Substitutions in a minibinder against an XRE family transcriptional regulator

The only tryptophan in the target, an XRE family transcriptional regulator, lies in its first helix. Together with a short strand and a run of leucine-rich helices, it formed the site for a 71-residue minibinder. All structures and binding outcomes described here were computed, and none was measured.

Target sequence: MENIDRHWIKVRLARMGRGAQARLADHLGIDPNKMSKIMSGTREIQQDEIPKVLSFFNARIVTHDNLDQDLETLLRGASKLNSDGKRLLQRQLNELLETPSLVQPSESSSRDKQSDSD

Starting binder sequence: SPFSRLLSFLFHLRQRAKKIGDKELESIAKDALLKLAKTADPIVVLKGASPRVESMAEFLKENGIPVYRLQ

This is the structural model for those sequences.
């Protein structure tokens, strides 16, 4: 299913442990009764609530495909690498992406905001 | 966002590598793109996204990455 709905929410809440539904309701600014109706399917999620659901679950919104000038320059340079340069690029990318603290959003347990998140 | 910028960059790099026939670079870009995409839970695409963003979303879905549309 390509839409965010109550079934999607149920799966995510189950991963988050006890009390997650109540925390989601609070995050949406709705009382537990309205949250329960969303979960049972008798209340639709409102348009102004969808961004709050996404932020609660740390969903990543892709809005543009435009590259700024720095990234365009990097793209052109990377496209010209020889084999040794490509091996170095691969090593650097793997190291970066296998470092959870650099690619994952901040944990919600001790921090309110992530400094590089929009 | 930094995530969106890096995701876009890696997809563009993969597409360029494919266009110029650089299989090694194409593989490097694809692997990095999928690794980055897996850190999201989930990726959401806005209504009216460009054809290139739609192409990226389709590529991610073909490779097992859930992508949802915000209507």

In the starting model, the binder's first strand paired with target R60 and V62, and its second strand ran beside the target's N-terminus, near W8. Its first two helices lay against target leucines from L67 to L97, with salt bridges around the edges. Each candidate was made from the working design, the best so far, and compared with it.

The first candidate, F9K/V53A, ranked far worse. In the binder's first helix, F9 had rested against target L71, L74 and L75, whereas lysine turned to target D68 and D70, and binder R5 lost its own salt bridge to D68. In the third helix, A53 gave up the valine's contact with target D65. Uncovering the leucines was a plausible cost, although the substitutions were not separated.

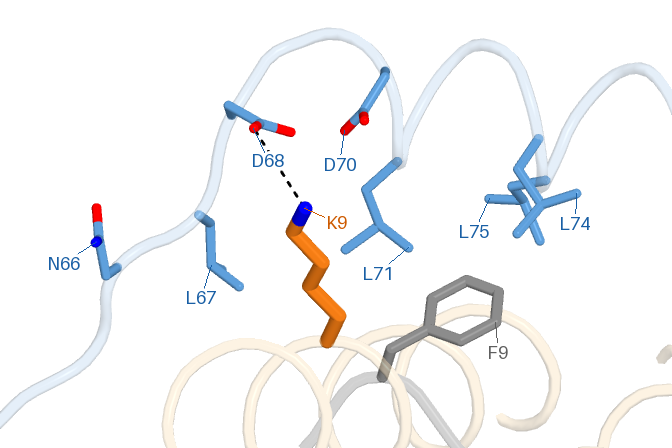
F9K beside target D68, D70, L71, L74 and L75, with the old side chain gray, the new one orange and target residues blue. The close-ups each come from a single predicted structure, whose polar contacts are dashed; some don't hold up in repeat predictions, and the text doesn't count them.

L10P/I28M was predicted to impair binding severely. Binder L10 had touched target L93 from the first helix, and I28 had met target K86 and Q90 from the second. The candidate could not be placed reliably, so its contacts were unknown. Proline lacks the backbone NH that a helix needs and was the likelier culprit, but methionine was not tested alone.

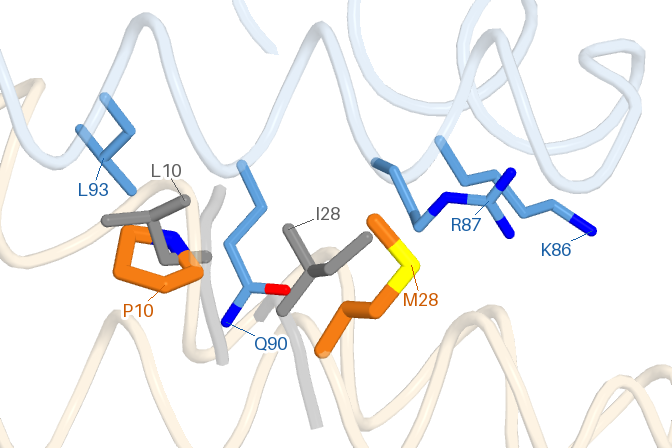
L10P and I28M with target K86, R87, Q90 and L93.

P42F/Y68H left the ranking essentially unchanged and was not retained. On the binder's first strand, F42 kept the proline's contacts with target W8, A59 and R60 and added F57. On the second, H68 lost the tyrosine's contacts with target I4 and W8 but hydrogen-bonded to R12. Gains and losses may have cancelled.

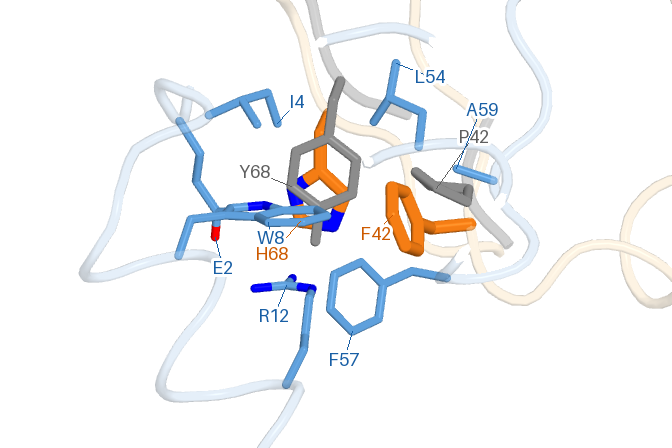
P42F and Y68H among target E2, I4, W8, R12, F57 and A59.

With F9R/A32V, the modelled interface deteriorated. Arginine abandoned target L71, L74 and L75 for a salt bridge with D68, which binder R5 again lost. In the second helix, V32 kept the alanine's contact with target L93 and also reached L97. Both candidates with a positive charge at binder position 9 had fallen behind, suggesting that salt bridges were poor replacements for a ring against the leucines.

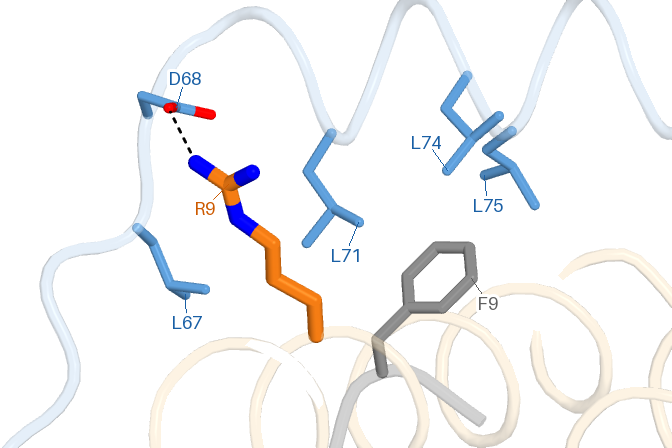
F9R near target D68, L71, L74 and L75.

H12Q/Q71N was predicted to improve binding and became the working design. In the binder's first helix, glutamine lay against target L67 as histidine had. At the C-terminus, Q71 had grazed target N3 and Q47, and asparagine grazed only N3. These small differences did not explain the gain, which could not be assigned to either substitution. Elsewhere, binder S4 gained a hydrogen bond to the target T63 backbone, F9 reached L67, and V44 reached I4.

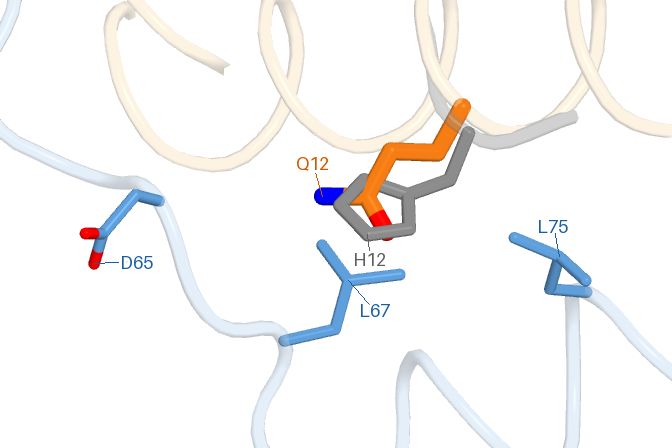
H12Q with target D65, L67 and L75.

R52N was expected to be a much weaker binder. From the binder's third helix, arginine had hydrogen-bonded to the backbone of target D65. Asparagine still bonded to that residue, but the bonds from binder S4 to target T63 and from K35 to N94 disappeared. A short, neutral amide may have been less suited than a long, positive side chain to this acidic loop.

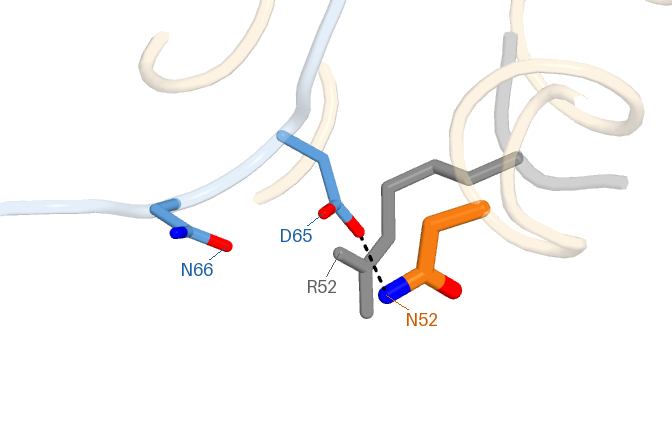
R52N beside target D65 and N66.

S1L/R69Y was inferior by the score. Binder S1 had held no stable contact, while L1 formed backbone hydrogen bonds with target L102 and Q104. On the second strand, R69 had touched target M1 and paired with the backbone of E2 and I4, all of which was lost with tyrosine. The new attachment near the target's tail apparently did not make up for the lost pairing.

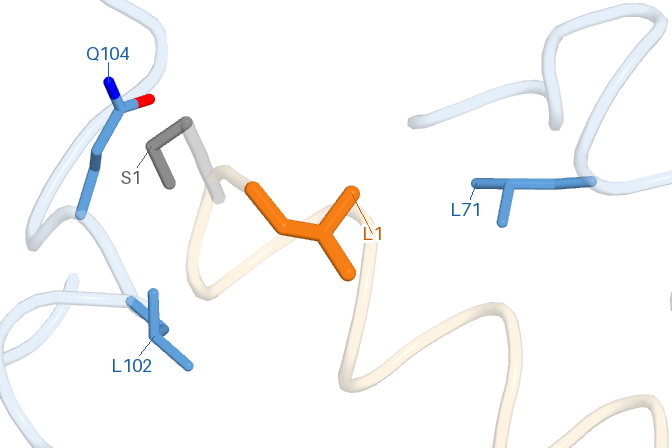
S1L with target L71, L102 and Q104, the old binder laid onto the new pose.

The single substitution L25Y caused the modelled interface to deteriorate sharply. Leucine in the binder's second helix had rested against target K86. Tyrosine kept that contact and added A78, including a hydrogen bond to its backbone. However, binder S4, R5 and L10 lost contacts with target T63, D68 and L93, respectively. The larger ring probably unsettled the neighbouring first helix.

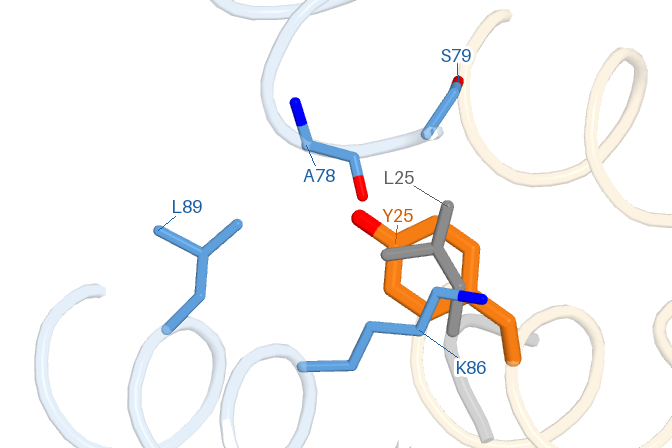
L25Y among target A78, S79, K86 and L89.

Y68K/N71Y ranked far below the working design. Binder Y68 had lain against target E2, I4 and W8; lysine kept the latter two and exchanged E2 for N3. The terminal tyrosine reached target M1, where asparagine had only brushed N3. Between them, binder R69 lost its backbone pairing with target E2. As with S1L/R69Y, the decline accompanied a loosening of the second strand.

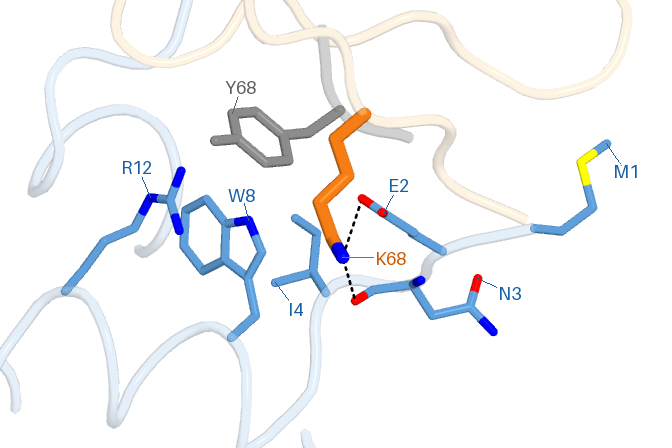
Y68K with target M1, E2, N3, I4, W8 and R12.

T39S was predicted to impair binding. At the end of the binder's second helix, threonine had made only glancing contact with target V103 and Q104, and serine did likewise with N58 and V103. Those contacts offered little explanation. Removing the methyl group may have acted indirectly, since binder V44, V53 and Y68 lost touch with target I4, V62 and W8, respectively.

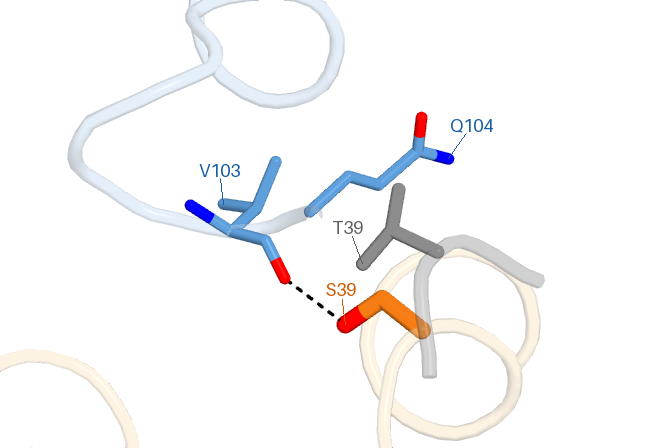
T39S near target V103 and Q104.

R52F was markedly inferior by the score. The arginine's hydrogen bond to the target D65 backbone vanished, and phenylalanine found no lasting partner. Since both a polar and an aromatic replacement had now fared badly on their own, the reach and charge of arginine seemed to matter at this binder position.

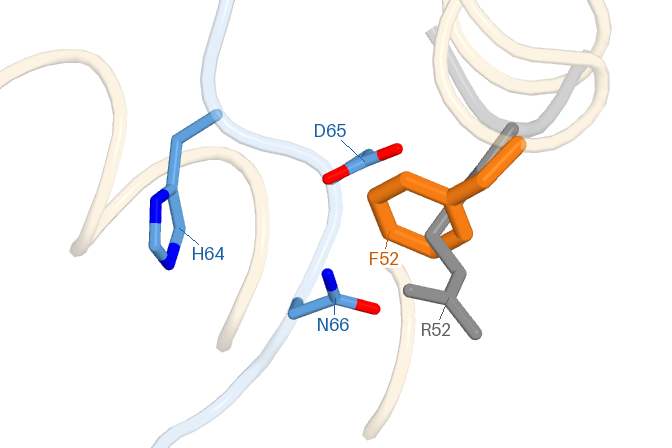
R52F beside target H64, D65 and N66.

K35Q was expected to be a weaker binder. Lysine in the binder's second helix had combined a hydrogen bond to target N94, nonpolar contact with L97 and a salt bridge to E98. Glutamine retained only the L97 contact. The site appeared to favor a long aliphatic chain ending in a positive charge.

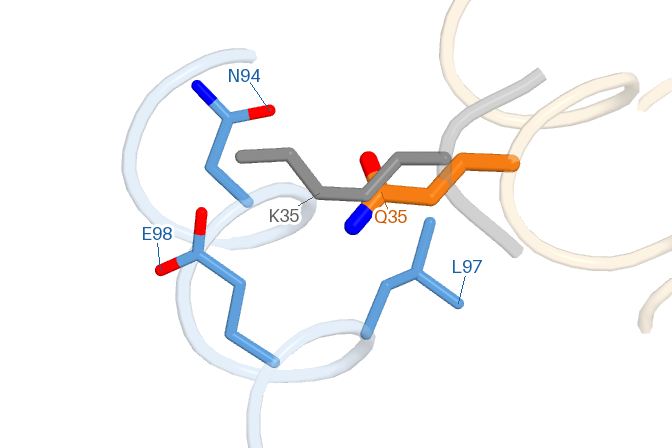
K35Q with target N94, L97 and E98.

For F3I/L70E, the ranking was far worse. Near the start of the binder's first helix, isoleucine kept the phenylalanine's contact with target R60 and added V103. On the second strand, L70 had sat against target I4, I50 and L54, whereas glutamate made no persistent contact. The binder also shifted on the target. A carboxylate would be ill suited to that hydrophobic patch, but either substitution could have contributed.

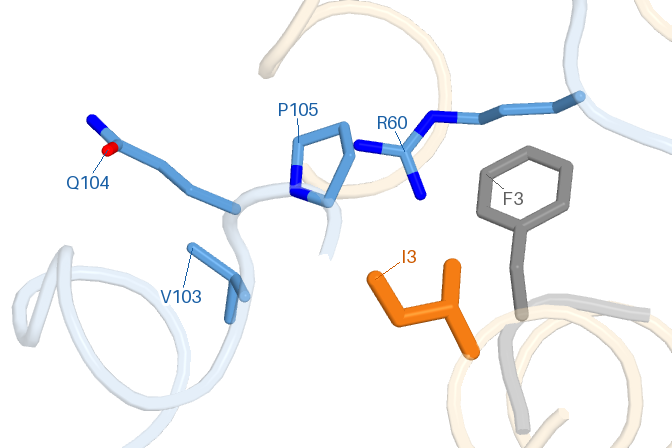
F3I, from the F3I/L70E candidate, with target R60, V103, Q104 and P105.

F3I alone was also predicted to impair binding greatly, so L70E was not needed for a large decline. Isoleucine still touched target R60, but binder P42 lost its backbone hydrogen bond to that residue and its contacts with W8 and A59. A flat aromatic ring, which can lie along an arginine side chain, may have steadied the strand pairing in a way that isoleucine could not.

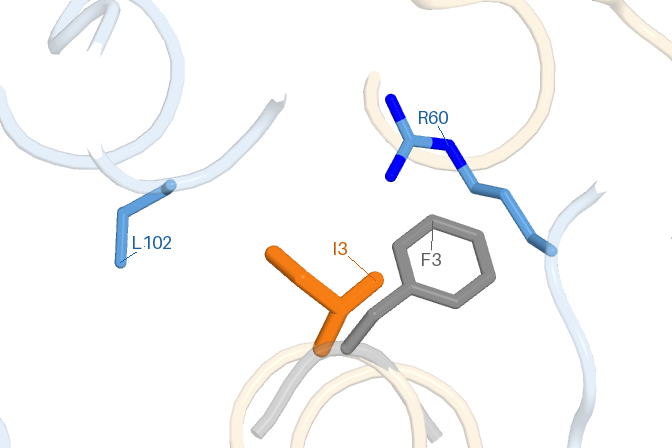
F3I alone, beside target R60 and L102.

With P42S the modelled interface improved, and this candidate became the working design. Proline had contacted target W8, F57 and A59 and made a backbone hydrogen bond to R60. Serine gave up both aromatic contacts, kept the others and added a backbone bond to N58, which binder T39 and D41 also engaged. Serine has the backbone NH that proline lacks, which probably helped extend the pairing. Phenylalanine has one too, yet brought no gain alongside Y68H, so small size may also have mattered, or Y68H may have masked a benefit.

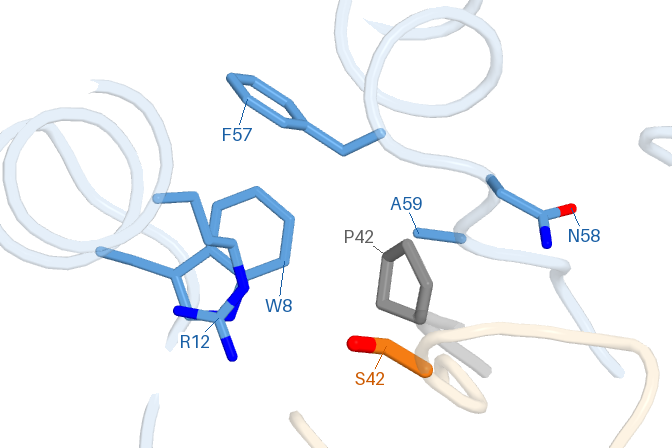
P42S among target W8, R12, F57, N58 and A59.

F3W/R5M ranked level with the working design and was not carried forward. Tryptophan preserved the contact with target R60, consistent with a preference for an aromatic ring at binder position 3. Methionine traded the arginine's salt bridge to target D68 for contacts with H64, L67 and L71. That bridge therefore seemed replaceable, at least in this combination.

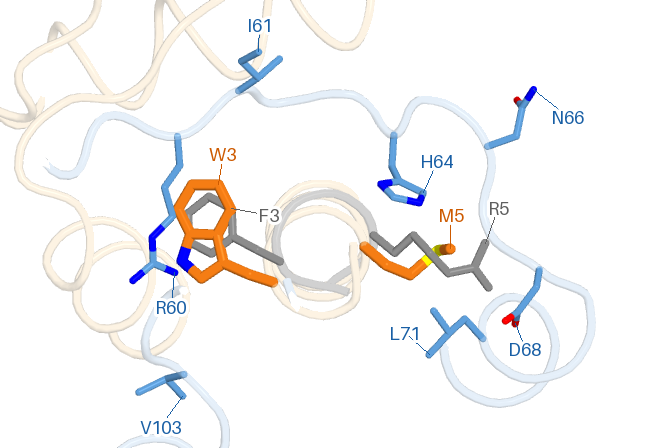
F3W and R5M with target R60, H64, D68 and L71.

L10V/V45F was predicted to weaken binding. The shorter V10 scarcely reached target L93, against which leucine had rested. On the binder's first strand, F45 kept the valine's contact with target M1 and added V62, but binder L7 and I43 lost V62, and K35 lost its salt bridge to target E98. Poorer coverage of L93 and crowding at V62 were both possible causes.

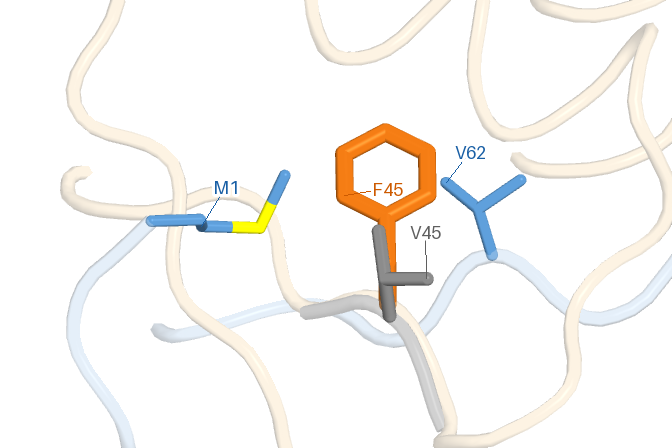
V45F beside target M1 and V62.

The best design overall carried H12Q/P42S/Q71N. It ranked far better than the starting binder, and its interface was predicted with confidence.

Final binder sequence: SPFSRLLSFLFQLRQRAKKIGDKELESIAKDALLKLAKTADSIVVLKGASPRVESMAEFLKENGIPVYRLN

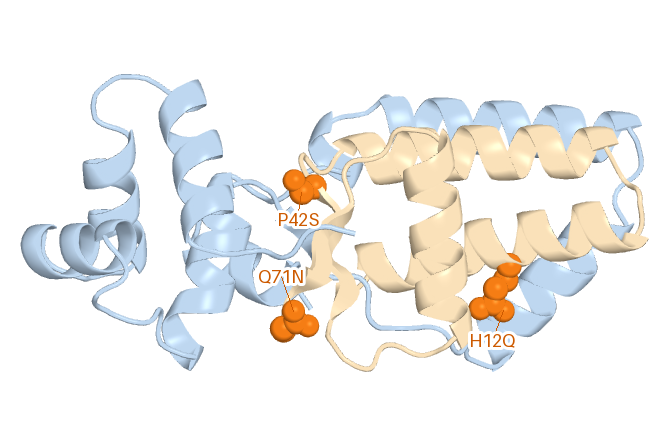
The final complex, with the target pale blue, the binder pale orange and the side chains that differ from the start shown as orange spheres.

Taken together, the predictions favored backbone pairing along target N58 to V62, through binder positions 41 to 44, with serine preferred to proline at 42 and an aromatic residue at 3 against target R60. They also favored keeping binder R69 paired with the target's N-terminus. Nonpolar side chains suited the hydrophobic patches: binder F9 against target L71, L74 and L75, L10 against L93, and L70 against I4 and I50, although these positions were varied only in pairs. Long, positive side chains were preferred at binder position 52, by target D65, and at 35, by E98. Glutamine at 12 and asparagine at 71 were favored together.

The models argued against charge on the hydrophobic patches, proline within the first helix, isoleucine at binder position 3, tyrosine at 25 and serine at 39. A new local contact was seldom enough when strand pairing or helix contacts elsewhere were given up.